User: An arginine stands out on the helical face of this target, a WXG100 family type VII secretion target from Lachnospiraceae. A nanobody meets it with two acidic side chains and two phenylalanines.

Target: MMMDVHLKVTPEELKVKAEQVNGHLSALRQRFQSMEQSVNRSASYWQGEAGDMHRRDYQERKEGIGEIFRRLSEQVSDLQAIAANYQESERQVSEFLGDLPSDVIL

Starting nanobody, numbered sequentially: QVQLVESGGGSVQAGGSLRLSCAASGSTDDIEATGWFRQAPGKEREGVAALDWFFDFAYYANSVKGRFTVSLDNAKNTVYLQMNSLKPEDTALYYCAATDQFNVILLDEKKFDYWGQGTQVTVSA

A model of the two together, with the target as the first chain:
């Protein structure tokens, strides 16, 4: 009889996918850091009200992007917590089966 | 390249508050995130809170949400952990940690390369 609990992916595959998402977000963050450097450098050649507004507009956008990163960080952490819970459940089942006589374990 | 010094630990009764400080020095421009970790006697070290220095967002362990707050003073390169409504189970040695690499998994100690020596927090019933 197949167990009612299905895992389409193993706990280890879940951890790998969480690390892959982490890698993608790291690349996006580096791009935003480079963009910020360009925005900040503009202060040396674009001065006055319009330039100051451009730099303030960037900071407002950065705050919104930061909230997206915060939410994605929560989702990645939740995914890894799910993977860890499945690993612990599998370990507990394996320990239980290992304690049974071999003529009981099929 | 980065040195971290914690302070502000001590003893307090349950329900009390403490503020921990973590002063960073050295290559502080390279810091991407800091974290607070704690280890109670006989237990594994666990993540408590973390702060991303670029986007300035914080992440908390479920056990401390609503009671603990992280913040950064950029001028002093100092991170704070404000601990309110303290419980006896918060008793532990508290560590500040830092990384120069971005990571969204902010409560995993394996993602942090620089560590302080720790400061003791004791909460009596």
């Amino acid at each position: 009889m197949m167990m009612d609990v299905h895992l389409k992916v193993t706990p280890e595959e879940l951890k790998v996918k969480a690390e892959q998402v982490n890698g993608h977000l790291s690349a996006l963050r580096q791009r935003f850091q480079s963009m910020e450097q360009s925005v900040n450098r503009s202060a040396s050649y674009w001065q006055g009200e319009a330039g100051d507004m451009h730099r303030r507009d960037y900071q407002e956008r950065k705050e919104g992007i930061g909230e997206i990163f915060r939410r994605l960080s929560e989702q990645v952490s939740d995914l890894q917590a799910i993977a860890a819970n499945y690993q612990e459940s599998e370990r507990q089942v394996s320990e239980f089966l290992g304690d049974l006589p071999s003529d009981v374990i099929l | 390249q980065v040195q971290l010094v914690e302070s502000g630990g001590g003893s307090v009764q349950a329900g009390g508050s403490l503020r921990l400080s973590c002063a960073a020095s050295g290559s502080t421009d390279d810091i991407e995130a800091t974290g607070w970790f704690r280890q109670a006697p006989g237990k594994e070290r666990e993540g408590v809170a973390a702060l991303d220095w670029f986007f300035d967002f914080a992440y908390y362990a479920n056990s401390v949400k609503g009671r603990f707050t992280v913040s950064l003073d950029n001028a002093k390169n100092t991170v704070y952990l404000q601990m309110n409504s303290l419980k006896p189970e918060d008793t532990a040695l508290y560590y500040c940690a830092a990384t120069d690499q971005f990571n969204v998994i902010l409560l995993d100690e394996k993602k942090f390369d620089y560590w302080g020596q720790g400061t003791q927090v004791t909460v009596s019933a």

What holds them together?

Model: That is the target's Arg29, which forms salt bridges with binder Glu32 and Asp52. Aromatic residues from CDR2 and CDR3 cover the helices around it. All structures and shifts in binding here are computed, not measured.

User: In CDR3, Ile105 rests on target Val76 and Gln80. What does I105F do?

Model: It is predicted to boost binding and is kept. The ring also reaches target Ala18, Glu19 and Asn22, probably covering enough surface to outweigh a hydrogen bond lost by binder Asn103.

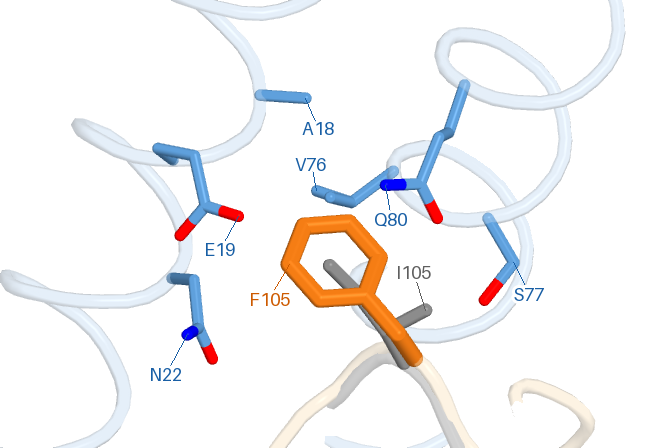
I105F near target Ala18, Glu19, Asn22, Val76 and Gln80, with the old side chain gray, the new one orange and the target blue. Each close-up shows one of several predicted models, with close polar atoms joined by dashes; a bond that most other predictions lack is treated as absent in the text.

User: And Q101D, at a CDR3 glutamine with no steady target contact?

Model: Predicted binding holds level. Aspartate finds no partner either, so Gln101 stays.

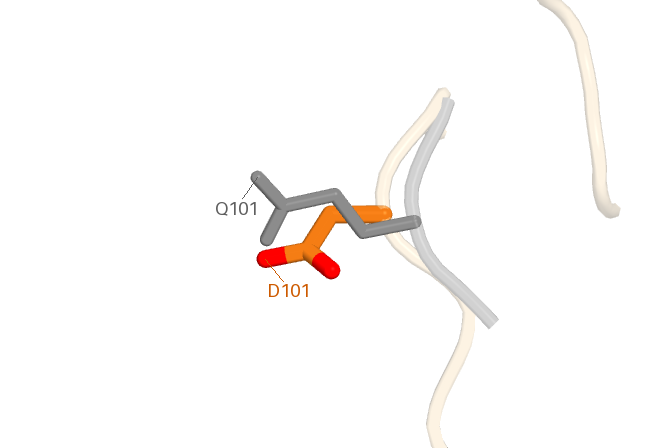
Q101D, with no target residue close enough to draw.

User: Asp108 in CDR3 also lacks a steady contact. How about D108T?

Model: It is expected to make little difference and is set aside. Threonine only grazes target Gln80.

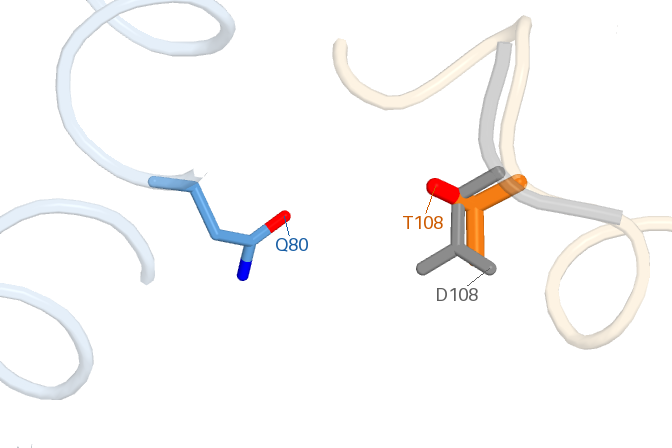
D108T near target Gln80.

User: In CDR2, Phe54 touches target Arg29, Phe32, Gln33, Glu36 and Lys62; Phe55 covers Phe32, Lys62, Ile65, Gly66 and Phe69; Phe57 meets Phe69 and Arg70. What about F54Y, F55I and F57L together?

Model: The modelled interface deteriorates sharply, and the nanobody cannot be placed reliably. The rings may anchor it collectively, but no single change can be blamed.

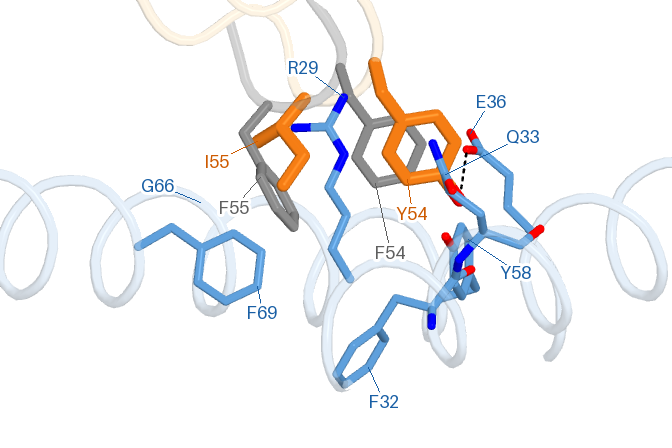
F54Y and F55I near target Arg29, Phe32, Glu36 and Phe69.

User: And F54L alone, replacing the ring between target Arg29 and Lys62?

Model: Binding is predicted to stay similar, so Phe54 remains. Leucine packs against only target Arg29 and Gln33, suggesting a smaller nonpolar group suffices.

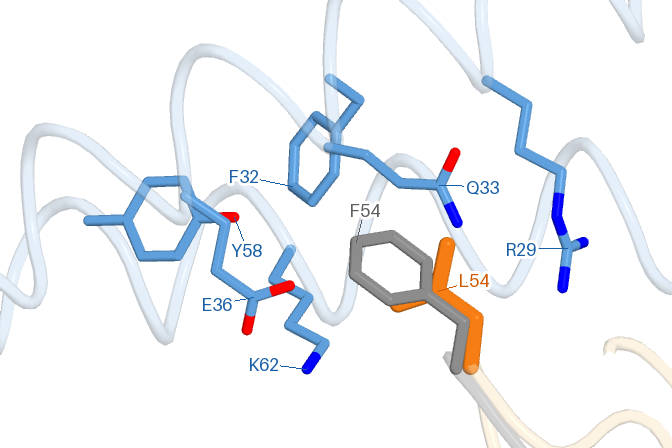
F54L near target Arg29, Phe32 and Gln33.

User: What about F54D at that same ring?

Model: It is expected to hurt badly, despite a salt bridge to target Arg29 and a hydrogen bond to Gln33. Those probably cannot repay the lost packing and the cost of stripping water from a charge.

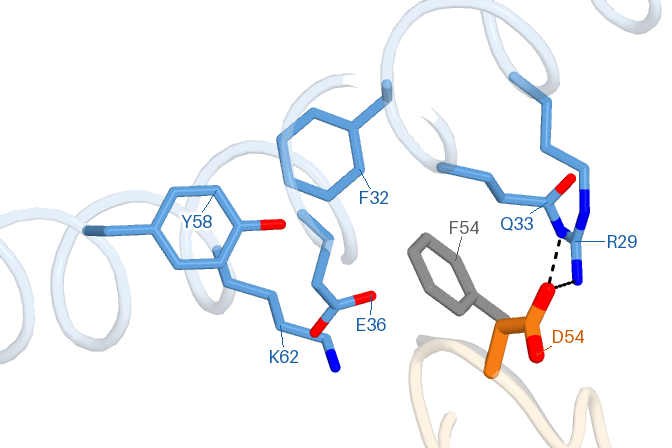
F54D near target Arg29, Gln33 and Lys62.

User: Take F54Y, F57Y and N103D, changing two CDR2 rings and a CDR3 asparagine that brushes target Asn22.

Model: This variant is predicted to diminish binding. Tyr54 hydrogen-bonds to target Glu36 and Asp103 to Asn22, but Tyr57 loses target Phe69. Polar bonds may be poor compensation for nonpolar contact, though the changes are not separated here.

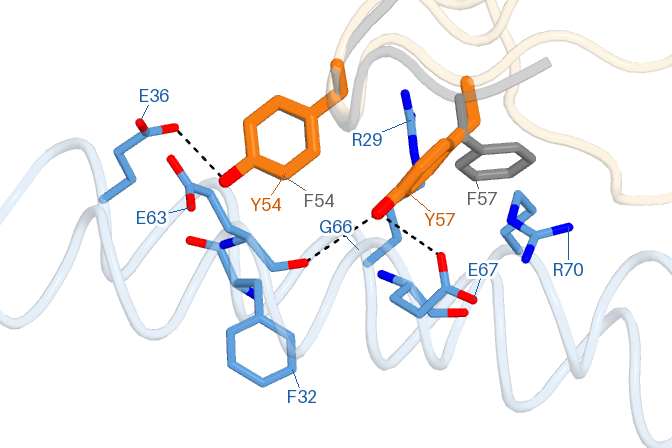
F54Y and F57Y near target Phe32, Glu36 and Arg70.

User: Tyr59 in CDR2 lies against target Glu74 and Ser77. What does Y59N do?

Model: The modelled interface improves, making this the best design so far, alongside Phe105. Asn59 hydrogen-bonds to target Ser73, as does the backbone of binder Val104. Hydrogen bonding plausibly suits this polar patch better than packing alone.

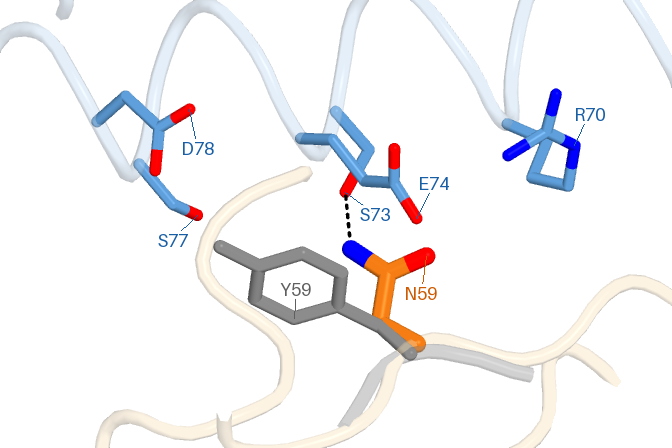
Y59N near target Ser73, Glu74 and Ser77.

User: Consider E32T, N59K and F105Q. Glu32 in CDR1 binds target Arg29 and Gln33, Asn59 binds Ser73, and Phe105 spans Ala18 to Gln80.

Model: Together they are expected to hurt greatly. Thr32 cannot form the salt bridge, and Gln105 touches only target Asn22 and Val76. Either loss might outweigh Lys59's bonds to target Ser73 and Ser77.

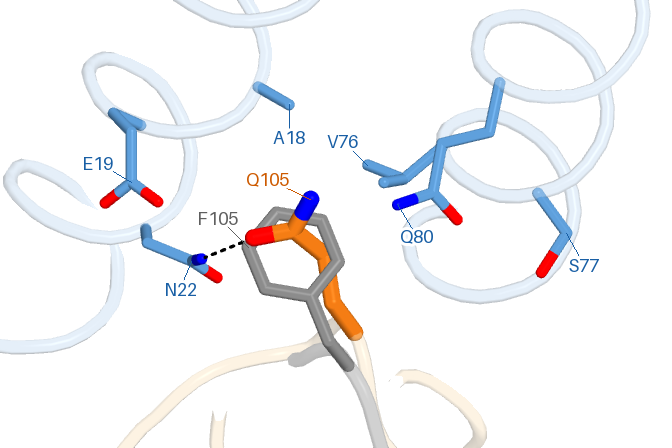
F105Q near target Asn22, Val76 and Gln80.

User: What of D52T, F54V and V104F? Asp52 and Phe54 contact target Arg29, while Val104 in CDR3 sits among Asn22, Leu25, Ser73 and Val76.

Model: They are predicted to diminish binding severely, and no dependable arrangement emerges. Lost charge pairing, lost packing or crowding at 104 could each contribute.

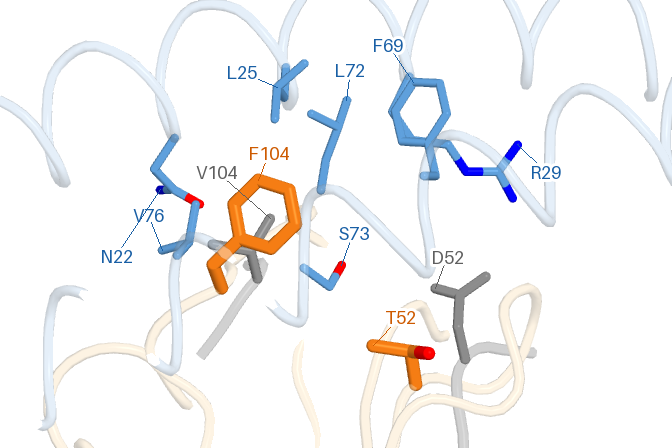
V104F and D52T near target Leu25, Arg29 and Val76.

User: And F54Y by itself, on the ring beside target Phe32 and Glu36?

Model: The modelled interface deteriorates. Tyrosine keeps the packing and adds hydrogen bonds to target Glu36 and the helix backbone, but binder Glu32 loses some contact with Arg29. The hydroxyl may disturb the local fit; leucine's tolerance and aspartate's penalty also suggest a nonpolar preference.

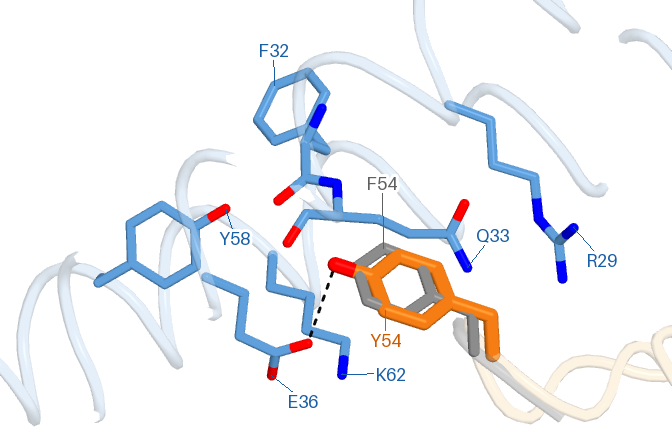
F54Y near target Phe32, Gln33 and Glu36.

User: In CDR3, Phe102 covers target Leu25, Ser26, Arg29 and Phe69, Asn103 skims Asn22, and Phe105 reaches Ala18 and Val76. What about F102Y, N103H and F105M?

Model: The variant is expected neither to help nor hurt, and is not kept. Tyr102 and Met105 touch fewer residues, perhaps offset by His103 hydrogen-bonding to target Glu19 and Asn22.

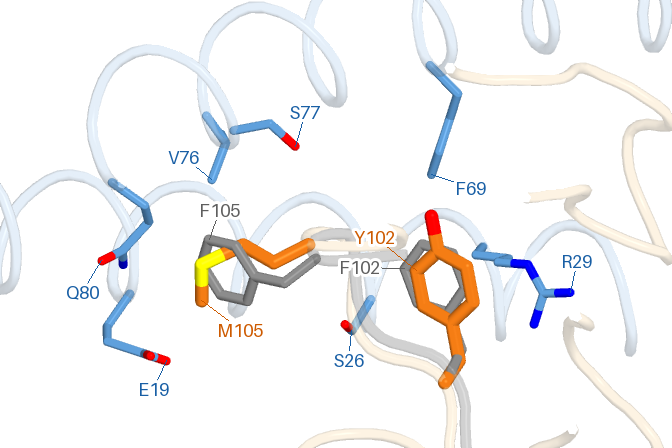
F105M and F102Y near target Ser26, Arg29, Val76 and Gln80.

User: Phe55 now touches target Arg29, Phe32, Lys62, Ile65, Gly66 and Phe69. What does F55V do?

Model: It is predicted to diminish binding greatly. Valine reaches only target Gly66 and Phe69, and binder Phe54 loses its packing on Lys62. The largely hydrophobic hollow is probably left underfilled.

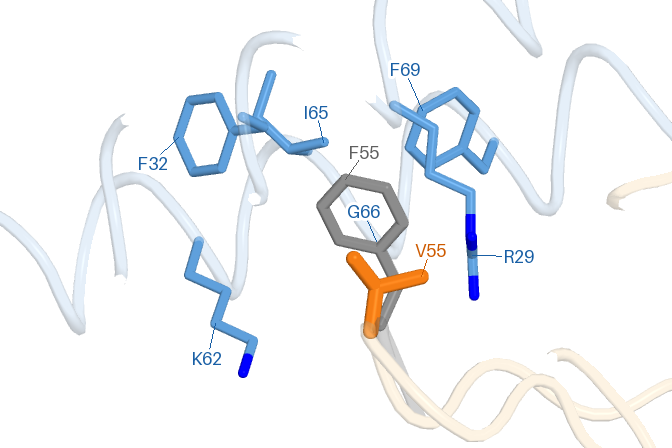
F55V near target Phe32, Ile65, Gly66 and Phe69.

User: And F55W in that hollow?

Model: It is expected to hurt, though less than valine. Tryptophan touches the same residues as phenylalanine, so contacts alone don't explain it; the larger ring may fit awkwardly.

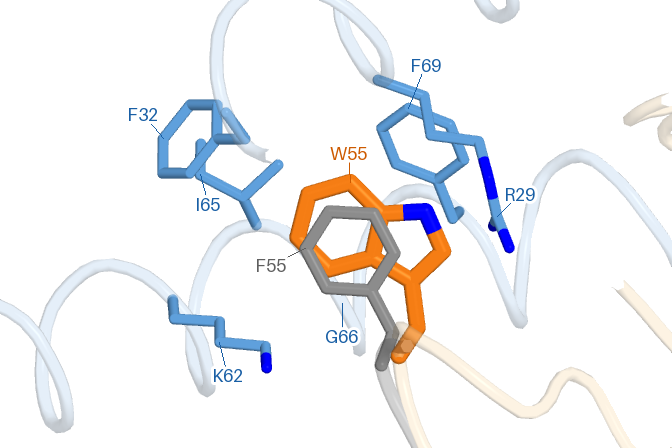
F55W near target Phe32, Lys62, Ile65 and Phe69.

User: What about F105Y, where the ring touches target Ala18, Glu19, Asn22, Val76 and Gln80?

Model: The modelled interface fares about the same, and Phe105 stays. Tyrosine retains most packing and hydrogen-bonds to target Glu19 and the Ala18 backbone, perhaps just repaying the hydroxyl's lost water.

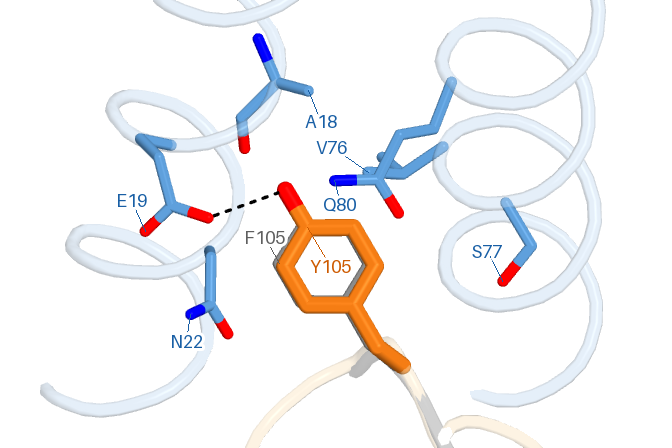
F105Y near target Ala18, Glu19 and Val76.

User: Take E32Q, V104A and E109P. Glu32 pairs with target Arg29, Val104 nestles by Leu25 and Val76, and Glu109 in CDR3 has no steady partner.

Model: Predicted binding barely moves, so none is adopted. Gln32 hydrogen-bonds to target Arg29 and Gln33, Ala104 keeps only Asn22, and Pro109 stays clear. Glu32's charge and Val104's bulk seem dispensable in this combination.

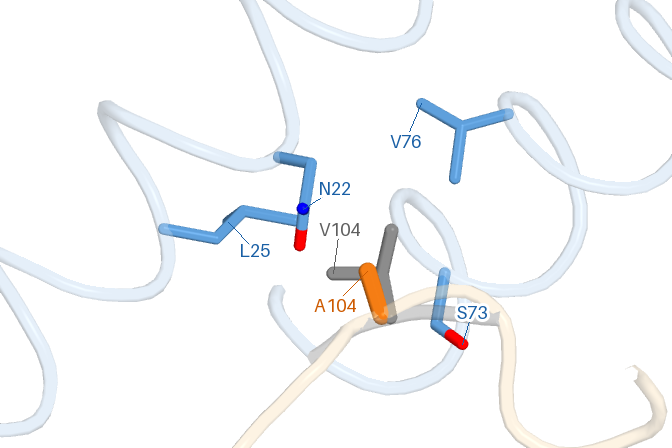
V104A near target Asn22, Leu25, Ser73 and Val76.

User: What about A33Q, N59Y and N103S? Ala33 in CDR1 has no steady contact, Asn59 binds target Ser73, and Asn103 grazes Asn22.

Model: This variant is predicted to boost binding and is kept. Binder Gln33 makes no steady contact and Ser103 hardly any. The restored Tyr59 now hydrogen-bonds to target Asp78, and the backbones of binder Val104 and Leu106 to Ser77. Tyrosine lacked that bond when asparagine beat it, so the other changes may alter the seating, though none can be credited alone.

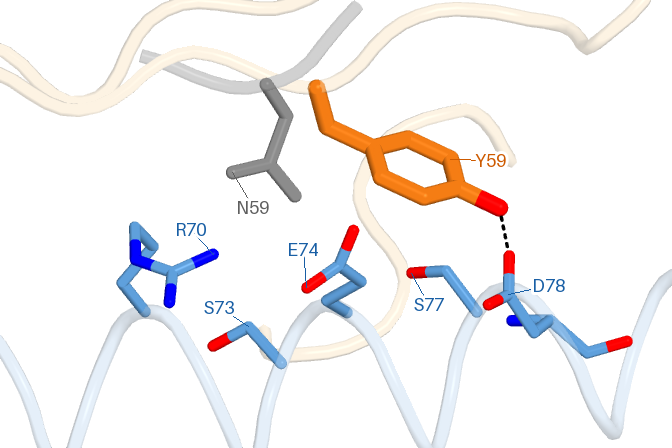
N59Y near target Glu74, Ser77 and Asp78.

User: Which design is best overall?

Model: That one, carrying A33Q, N103S and I105F. Its modelled interface is confident and greatly improved over the start.

Final nanobody: QVQLVESGGGSVQAGGSLRLSCAASGSTDDIEQTGWFRQAPGKEREGVAALDWFFDFAYYANSVKGRFTVSLDNAKNTVYLQMNSLKPEDTALYYCAATDQFSVFLLDEKKFDYWGQGTQVTVSA

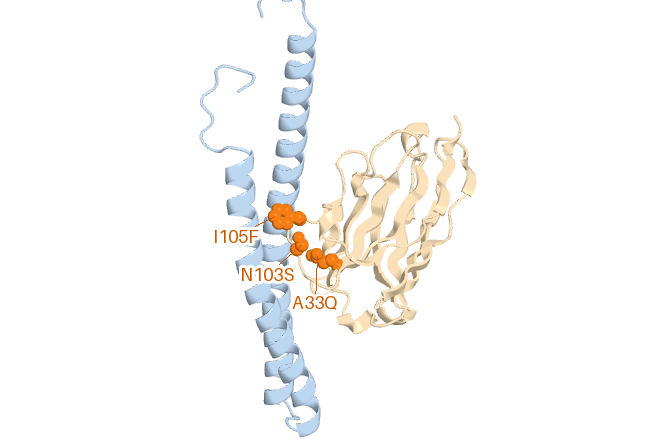
The final complex, with the target pale blue, the binder pale orange and side chains differing from the start as orange spheres.

User: What does this target want from a binder?

Model: The predictions favor a nonpolar core: phenylalanine at binder position 55, against target Ile65 and Phe69, and phenylalanine or leucine at 54. Phe57 and Phe102 flank it, though neither is changed alone. Position 105 favors phenylalanine or tyrosine reaching from target Val76 to Glu19.

Around that core they favor polar partners: Asp52 and a hydrogen-bonding residue at 32 for target Arg29, and a side chain at 59 that bonds to Ser73 or Asp78. They argue against a negative charge or hydroxyl at 54, shrinking or enlarging 55, and replacing several CDR2 rings at once.